The antibody covered a patch of helix, strand and loop on FPZ52_09515, a UPF0235 protein from Paracoccaceae. Every structure and binding effect described here came from computation, and none was measured.

Target: MPLGEGMADPSEIRVRVTPNARQARIVAEADGGFRVYVTVPPEGGKANAAVIQLLSRHLGVPKSRIMLLRGAKSRDKLFGVSD

Starting antibody: VH: EVQLVQSGAEVKKPGASVKVSCKASGYNITRHTLYWVRQAPGQGLEWIGEIDPYKGEPNFNEKFKSRATLTVDTSTSTAYLELSSLRSEDTAVYYCARLGYRAYWGQGTLVTVSS VL: DIQMTQSPSSLSASVGDRVTITCKASQNVANLLAWFQQKPGKAPKGLIYSANTLQSGVPSRFSGSGSGTDFTLTISSLQPEDFATYYCQQKLDYPLTFGQGTKVEIK

Computed backbone of the complex, before any changes:
């Protein structure tokens, strides 16, 4: 089950990123992580910014509280949600 | 349990202002974007704006930007919408909401603007 | 602005019917589309988020599909408590926008 009823909001979020996708998309995984598809290339931080926007909208969490913790140059990324 | 509890109904004259409160409980108000939506009688839903309650930064529907103010008092876990220069077409139910992978809506606040 | 157009604006159906409501966005909204149910005098209730994920406590007869610009809400077997107005909402870009609503009435 993705983030479901009765679970606390996550403080860390695992993301598998697919850059250069035809359409943007965010898909919750059963383990609580996400597969995120972005239309932008991976370079220059564009993919990271696009992922933050999609996470922000999906979770209802302001972008200002989402930060990349690990995986700046990897498709497997870890994001934090600050208090 | 997450709850959003709004202030009571208001009756206002054209040209006045109204301030609607939305008290959040069951979660840290700073962690989630808070949305404001209104619904005129017999009409659909209209987004007024939202606020990043961590930074206190709002984003508005341009239609309301000159007349609307969104604020959050984190010490009381309460958000506020203030709408000034009221007109009869501002008569609506005003909702606060937390919209994401879970949706929580306040009970709504009827604001009636009549001469 | 991203306009959200629902079809139909209203429909009449009987208990047990399969009901399909569509929502079309004027621009790509990814899968950042939510569906809400609203009964008269009540606040909206979340049904589906991110196009196809049911909110907790929502009956499995509700389902959502679509991505990009074309989205569908389906009620597989309409129940008496499902007579309501349904709204879609895109949350990709400002201003956030709702469809005009689809009223589902008893036939």

Numbering ran sequentially along each chain. Residues marked HC or LC belonged to the antibody's heavy or light chain, and unmarked ones to the target. Each mutant was compared with the template, the best design up to that point.

## Mutant 1

We begin with tyrosine in place of HC Thr30, whose backbone hydrogen-bonded to Arg65, and leucine in place of LC Ala30, which rested on Ala24. The pair was predicted to destabilize the complex severely. No reliable binding pose emerged, perhaps because one of the larger side chains lacked room.

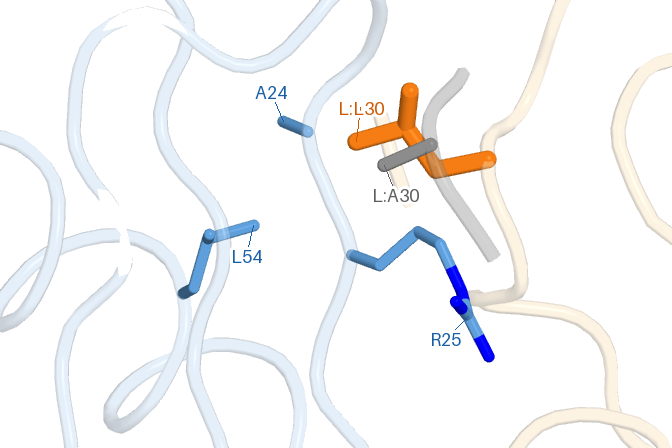
Leucine in place of LC Ala30 near Ala24, Arg25 and Leu54, with the old side chain gray, the new one orange and the target blue. Only one of the repeated predictions is pictured each time, with dashes for its possible hydrogen bonds; the text counts only contacts that most of the models share.

## Mutant 2

Next came lysine in place of HC His32, a hydrogen-bond partner of Asp9; glutamate in place of HC Tyr54, which lay against Arg65 and Asp83; and tyrosine in place of LC Ser56, which grazed Glu5. These were predicted to be tolerated, without gain, and the template stayed. The lysine and glutamate formed salt bridges with Asp9 and Arg65, and the tyrosine packed on Glu5, but contacts lost elsewhere may have offset this.

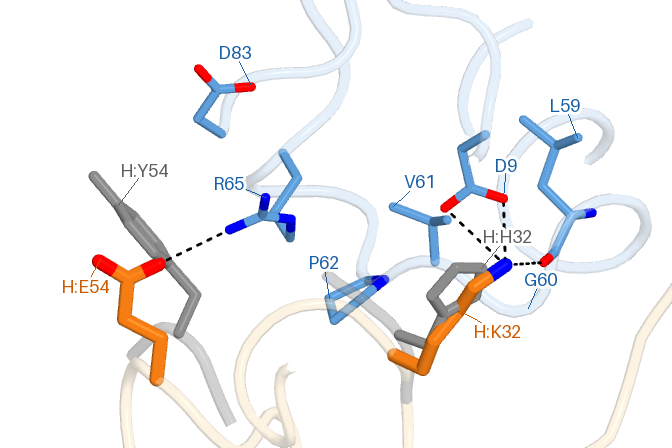
Lysine in place of HC His32 and glutamate in place of HC Tyr54, with Asp9, Val61, Arg65 and Asp83.

## Mutant 3

This mutant had leucine in place of HC Arg31, which bonded to Pro10 and Asp83; leucine in place of HC Gly100, which skirted Arg57 through Gly60; and tyrosine in place of HC Arg102, which bonded to the backbones of Gly4 and Met7. The set was predicted to be very damaging. Without a credible pose the cause was uncertain, though a leucine may not have fitted in the glycine's space.

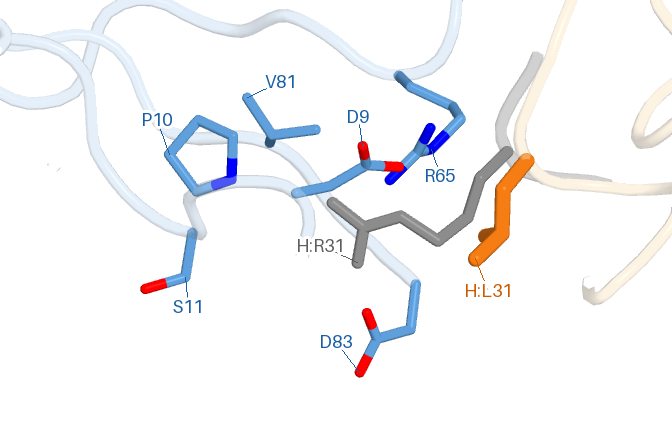
Leucine in place of HC Arg31, with Asp9, Pro10, Arg65 and Asp83.

## Mutant 4

Here tyrosine went in place of HC His32, beside Asp9; phenylalanine in place of HC Leu99, which brushed Gly60; and phenylalanine in place of LC Leu32, which lay on Leu54, Arg57 and His58. Together they were predicted to stabilize the complex, and became the template. The tyrosine kept the Asp9 hydrogen bond and added Val61, while LC Phe32 reached Ile26 and HC Phe99 made little contact. Broader hydrophobic packing probably outweighed the hydrogen bonds lost elsewhere.

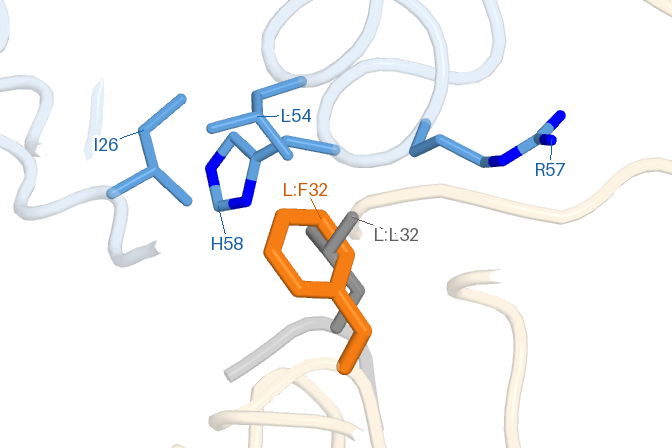
Phenylalanine in place of LC Leu32, with Ile26, Leu54, Arg57 and His58.

## Mutant 5

Then we had proline in place of HC Tyr101, which spanned Leu3 to Glu5, His58 and Leu59, and threonine in place of LC Tyr94, which packed on Arg57. The prediction was that this pair was advantageous, so both were carried forward. Each new residue touched less of the target, although HC Tyr35 gained a hydrogen bond to Arg57. Proline, still against Leu59, may have stiffened its loop, but the contacts alone did not explain the gain.

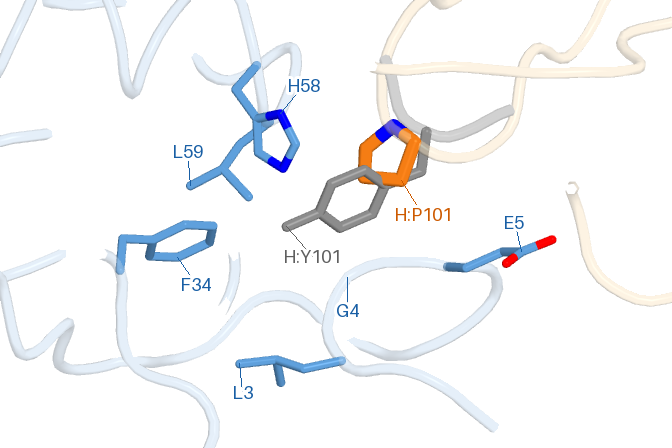
Proline in place of HC Tyr101, with Leu3, Gly4, Glu5, His58 and Leu59.

## Mutant 6

The mutations were phenylalanine in place of HC Arg31, which met Arg65 and Asp83; methionine in place of HC Phe99, loosely against Leu59 and Gly60; and arginine in place of LC Ala30, on Ala24. Severe destabilization was predicted, and the template was kept. No dependable pose remained. As in mutant 1, a long side chain at LC position 30 was one suspect.

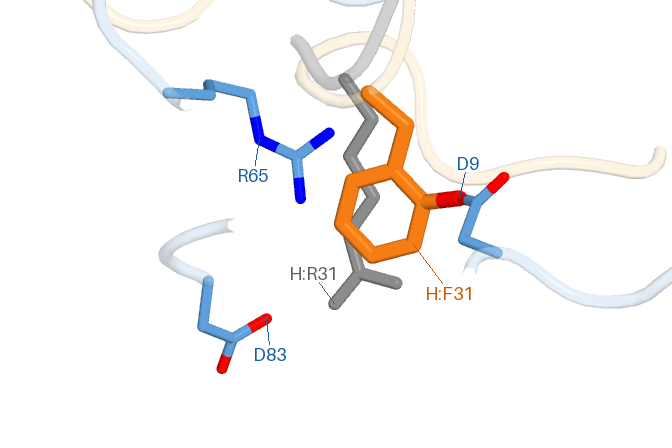
Phenylalanine in place of HC Arg31, with Asp9, Arg65 and Asp83.

## Mutant 7

This one carried histidine in place of LC Ala30, on Ala24; leucine in place of LC Tyr49, which packed on His58; and asparagine in place of LC Ser50, which hardly reached His58. The combination was predicted to be damaging. The histidine still met Ala24 and the asparagine hydrogen-bonded to His58, but the leucine largely let go of His58. That loss, or bulk beside Ala24, may have been responsible.

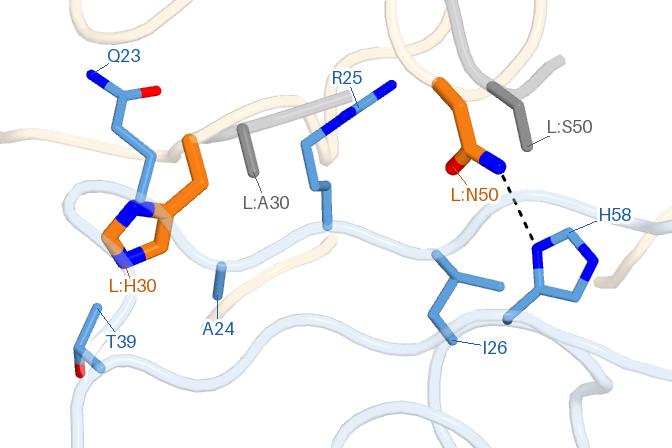
Histidine in place of LC Ala30 and asparagine in place of LC Ser50, with Ala24, Ile26 and His58.

## Mutant 8

Now consider leucine in place of HC Tyr54, lightly touching Ser64 and Asp83; alanine in place of LC Phe32, which covered Ile26, Leu54, Arg57 and His58; and phenylalanine in place of LC Leu96, just within reach of Arg57. They were predicted to destabilize the complex greatly. LC Phe96 packed on Arg57, but the alanine held no steady contact. Uncovering that hydrophobic patch was the likeliest cost.

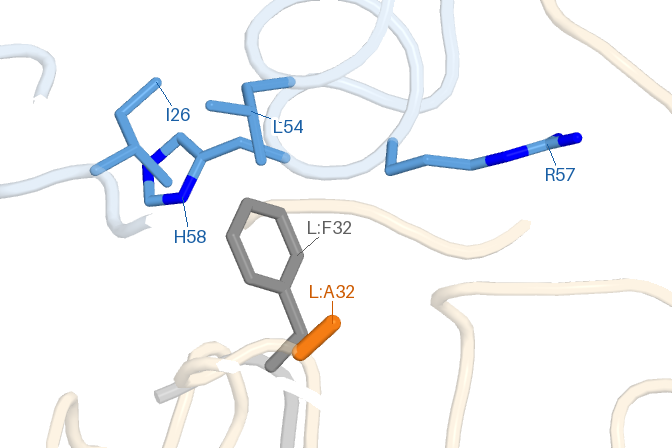
Alanine in place of LC Phe32, with Ile26, Leu54, Arg57 and His58.

## Mutant 9

The next set was leucine in place of HC Tyr32, on Asp9 and Val61; methionine in place of LC Phe32, on the Ile26 and Leu54 patch; and threonine in place of LC Leu92, which skimmed Gln53, Leu54 and Arg57. Heavy damage was predicted. The leucine lost Asp9, the methionine lost His58, and the threonine only grazed Gln53. Despite new polar contacts elsewhere, the two rings probably filled their sites better.

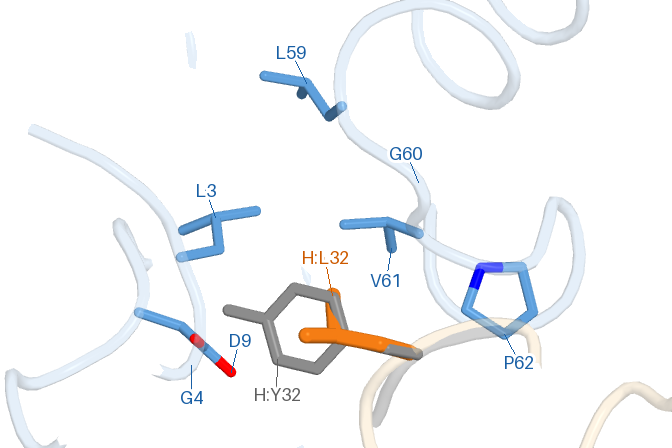
Leucine in place of HC Tyr32, with Asp9, Leu59, Gly60 and Val61.

## Mutant 10

Here we had glycine in place of LC Ala30, on Ala24; asparagine in place of LC Lys91, which brushed Arg57 and His58; and phenylalanine in place of LC Leu96, at the edge of Arg57. This mutant was predicted to be advantageous and took over as template. LC Phe96 packed on Arg57, LC Asn31 gained a backbone hydrogen bond with Ala24, and HC Arg102 paired with Glu5. Glycine may have let its loop settle closer, and removing lysine may have eased repulsion from Arg57.

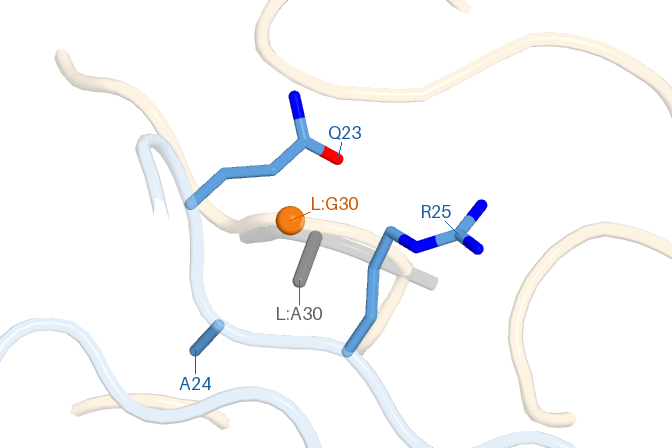
Glycine in place of LC Ala30, with Gln23, Ala24 and Arg25.

## Mutant 11

This mutant combined tyrosine in place of HC Asp52, which packed on Pro62 and bonded to Ser64; tyrosine in place of HC Arg98, which bonded to the Gly4 backbone; and asparagine in place of LC Gly30, near Gln23 and Ala24. It was predicted to be highly damaging. No trustworthy pose was found, and either lost hydrogen bonds or crowding could have been the reason.

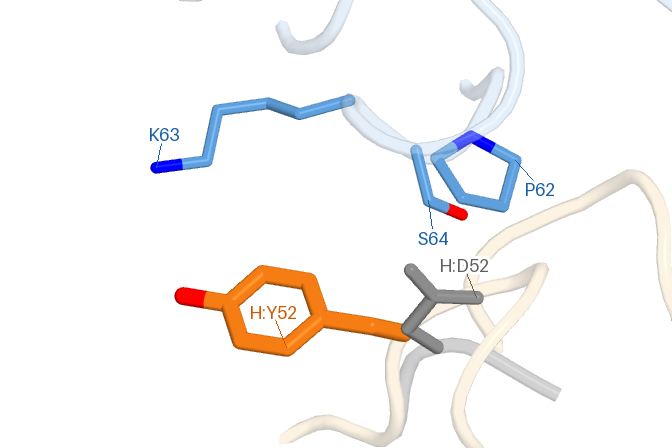
Tyrosine in place of HC Asp52, laid onto the template's pose, with Pro62, Lys63 and Ser64.

## Mutant 12

Next were phenylalanine in place of HC Arg31, against Arg65; asparagine in place of HC Tyr54, barely at Asp83; and arginine in place of LC Tyr49, on His58. The predicted stability hardly moved, so the template stood. The phenylalanine packed on Arg65 and Asp83, the asparagine bonded to Ser64, and the arginine both packed on and bonded to His58. These contacts apparently just matched what they replaced.

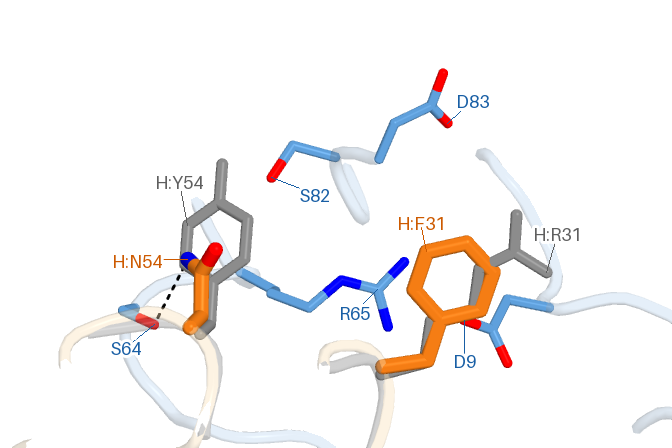
Phenylalanine in place of HC Arg31 and asparagine in place of HC Tyr54, with Ser64, Arg65 and Asp83.

## Mutant 13

A related mutant had glutamine in place of HC Arg31, against Arg65; asparagine in place of HC Tyr54, near Asp83; and asparagine in place of LC Ser50, which hydrogen-bonded to His58. All this was predicted to be tolerated, with no advantage. The glutamine made only faint contact, while HC Asn54 bonded to Arg65 and LC Asn50 to the Ile26 backbone. The Arg65 edge thus seemed permissive.

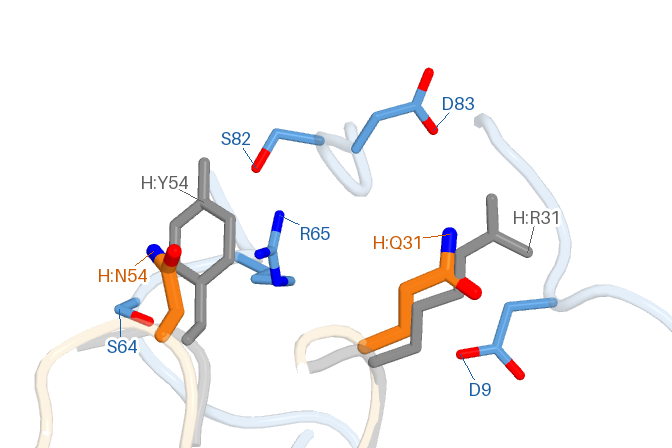
Glutamine in place of HC Arg31 and asparagine in place of HC Tyr54, with Ser64, Arg65 and Asp83.

## Mutant 14

Then came methionine in place of HC Phe99, grazing Leu59 and Gly60; lysine in place of HC Arg102, salt-bridged to Glu5; and glutamate in place of LC Asn91, grazing Arg57. The predicted effect was neutral, and the template remained. The lysine lost Glu5 and the other two stayed marginal, though a new bridge from HC Arg31 to Asp9 may have compensated. Two mutations of mutant 6 had now appeared in tolerated sets, pointing to its LC Arg30 as the likely problem.

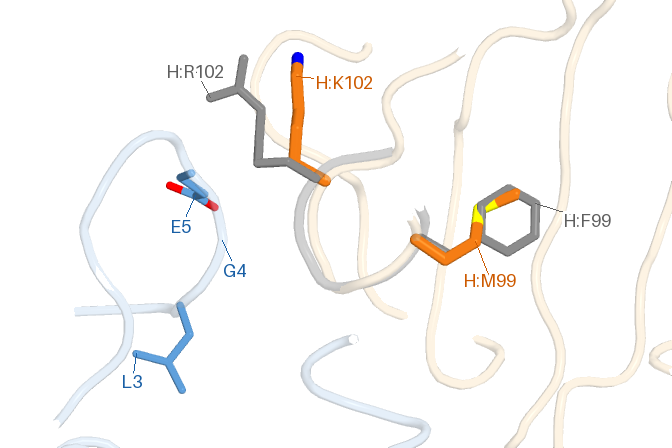
Lysine in place of HC Arg102 and methionine in place of HC Phe99, with Leu3, Gly4 and Glu5.

## Mutant 15

This mutant had tyrosine in place of LC Asn28, near Gln23; tyrosine in place of LC Asn31, which bonded to the backbones of Ala24 and Ile26; and glutamate in place of LC Phe32, which covered Ala24 to Ile26, Leu54 and Arg57. The complex was predicted to be strongly destabilized. LC Tyr28 gained contacts with Gln23 and Ala24, but LC Tyr31 lost both hydrogen bonds and the glutamate scarcely touched the target. A charge probably suited that hydrophobic patch poorly.

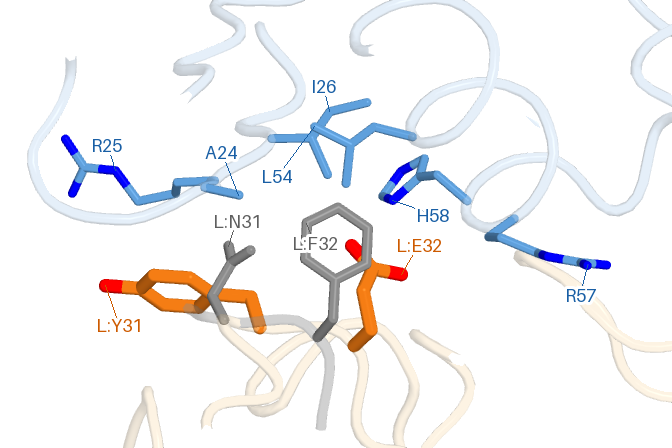
Glutamate in place of LC Phe32 and tyrosine in place of LC Asn31, with Ala24, Arg25, Ile26, Leu54 and Arg57.

## What the target favored

Mutant 10, which included the mutations of mutants 4 and 5, was best overall and was predicted to form a far more stable complex than the starting antibody.

Final antibody: VH: EVQLVQSGAEVKKPGASVKVSCKASGYNITRYTLYWVRQAPGQGLEWIGEIDPYKGEPNFNEKFKSRATLTVDTSTSTAYLELSSLRSEDTAVYYCARFGPRAYWGQGTLVTVSS VL: DIQMTQSPSSLSASVGDRVTITCKASQNVGNFLAWFQQKPGKAPKGLIYSANTLQSGVPSRFSGSGSGTDFTLTISSLQPEDFATYYCQQNLDTPFTFGQGTKVEIK

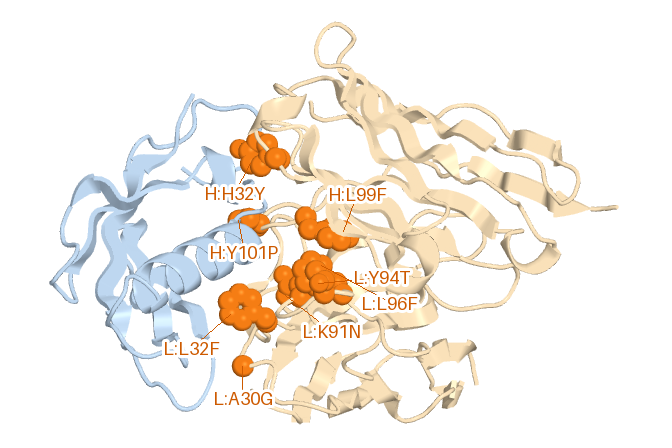
The final complex, with the target pale blue, the antibody pale orange and the side chains that differ from the start as orange spheres.

Since mutations always came in groups, single-position lessons remained inferences. The predictions favored aromatic rings at LC Phe32, over Ile26 and Leu54; at LC Phe96, against Arg57; and at HC Tyr32, between Asp9 and Val61. They also favored a compact HC Pro101 on Leu59. Hydrogen bonds from LC Asn31 to the Ile26 backbone, HC Thr33 to Gly60 and HC Asp52 to Ser64 held the modelled interface around these rings, and His58 seemed to want a sizeable partner at LC position 49.

HC positions 31 and 54 accepted varied side chains, and extra salt bridges did not reliably help. The predictions argued against anything larger than alanine at LC position 30, and against a small or charged residue at LC position 32.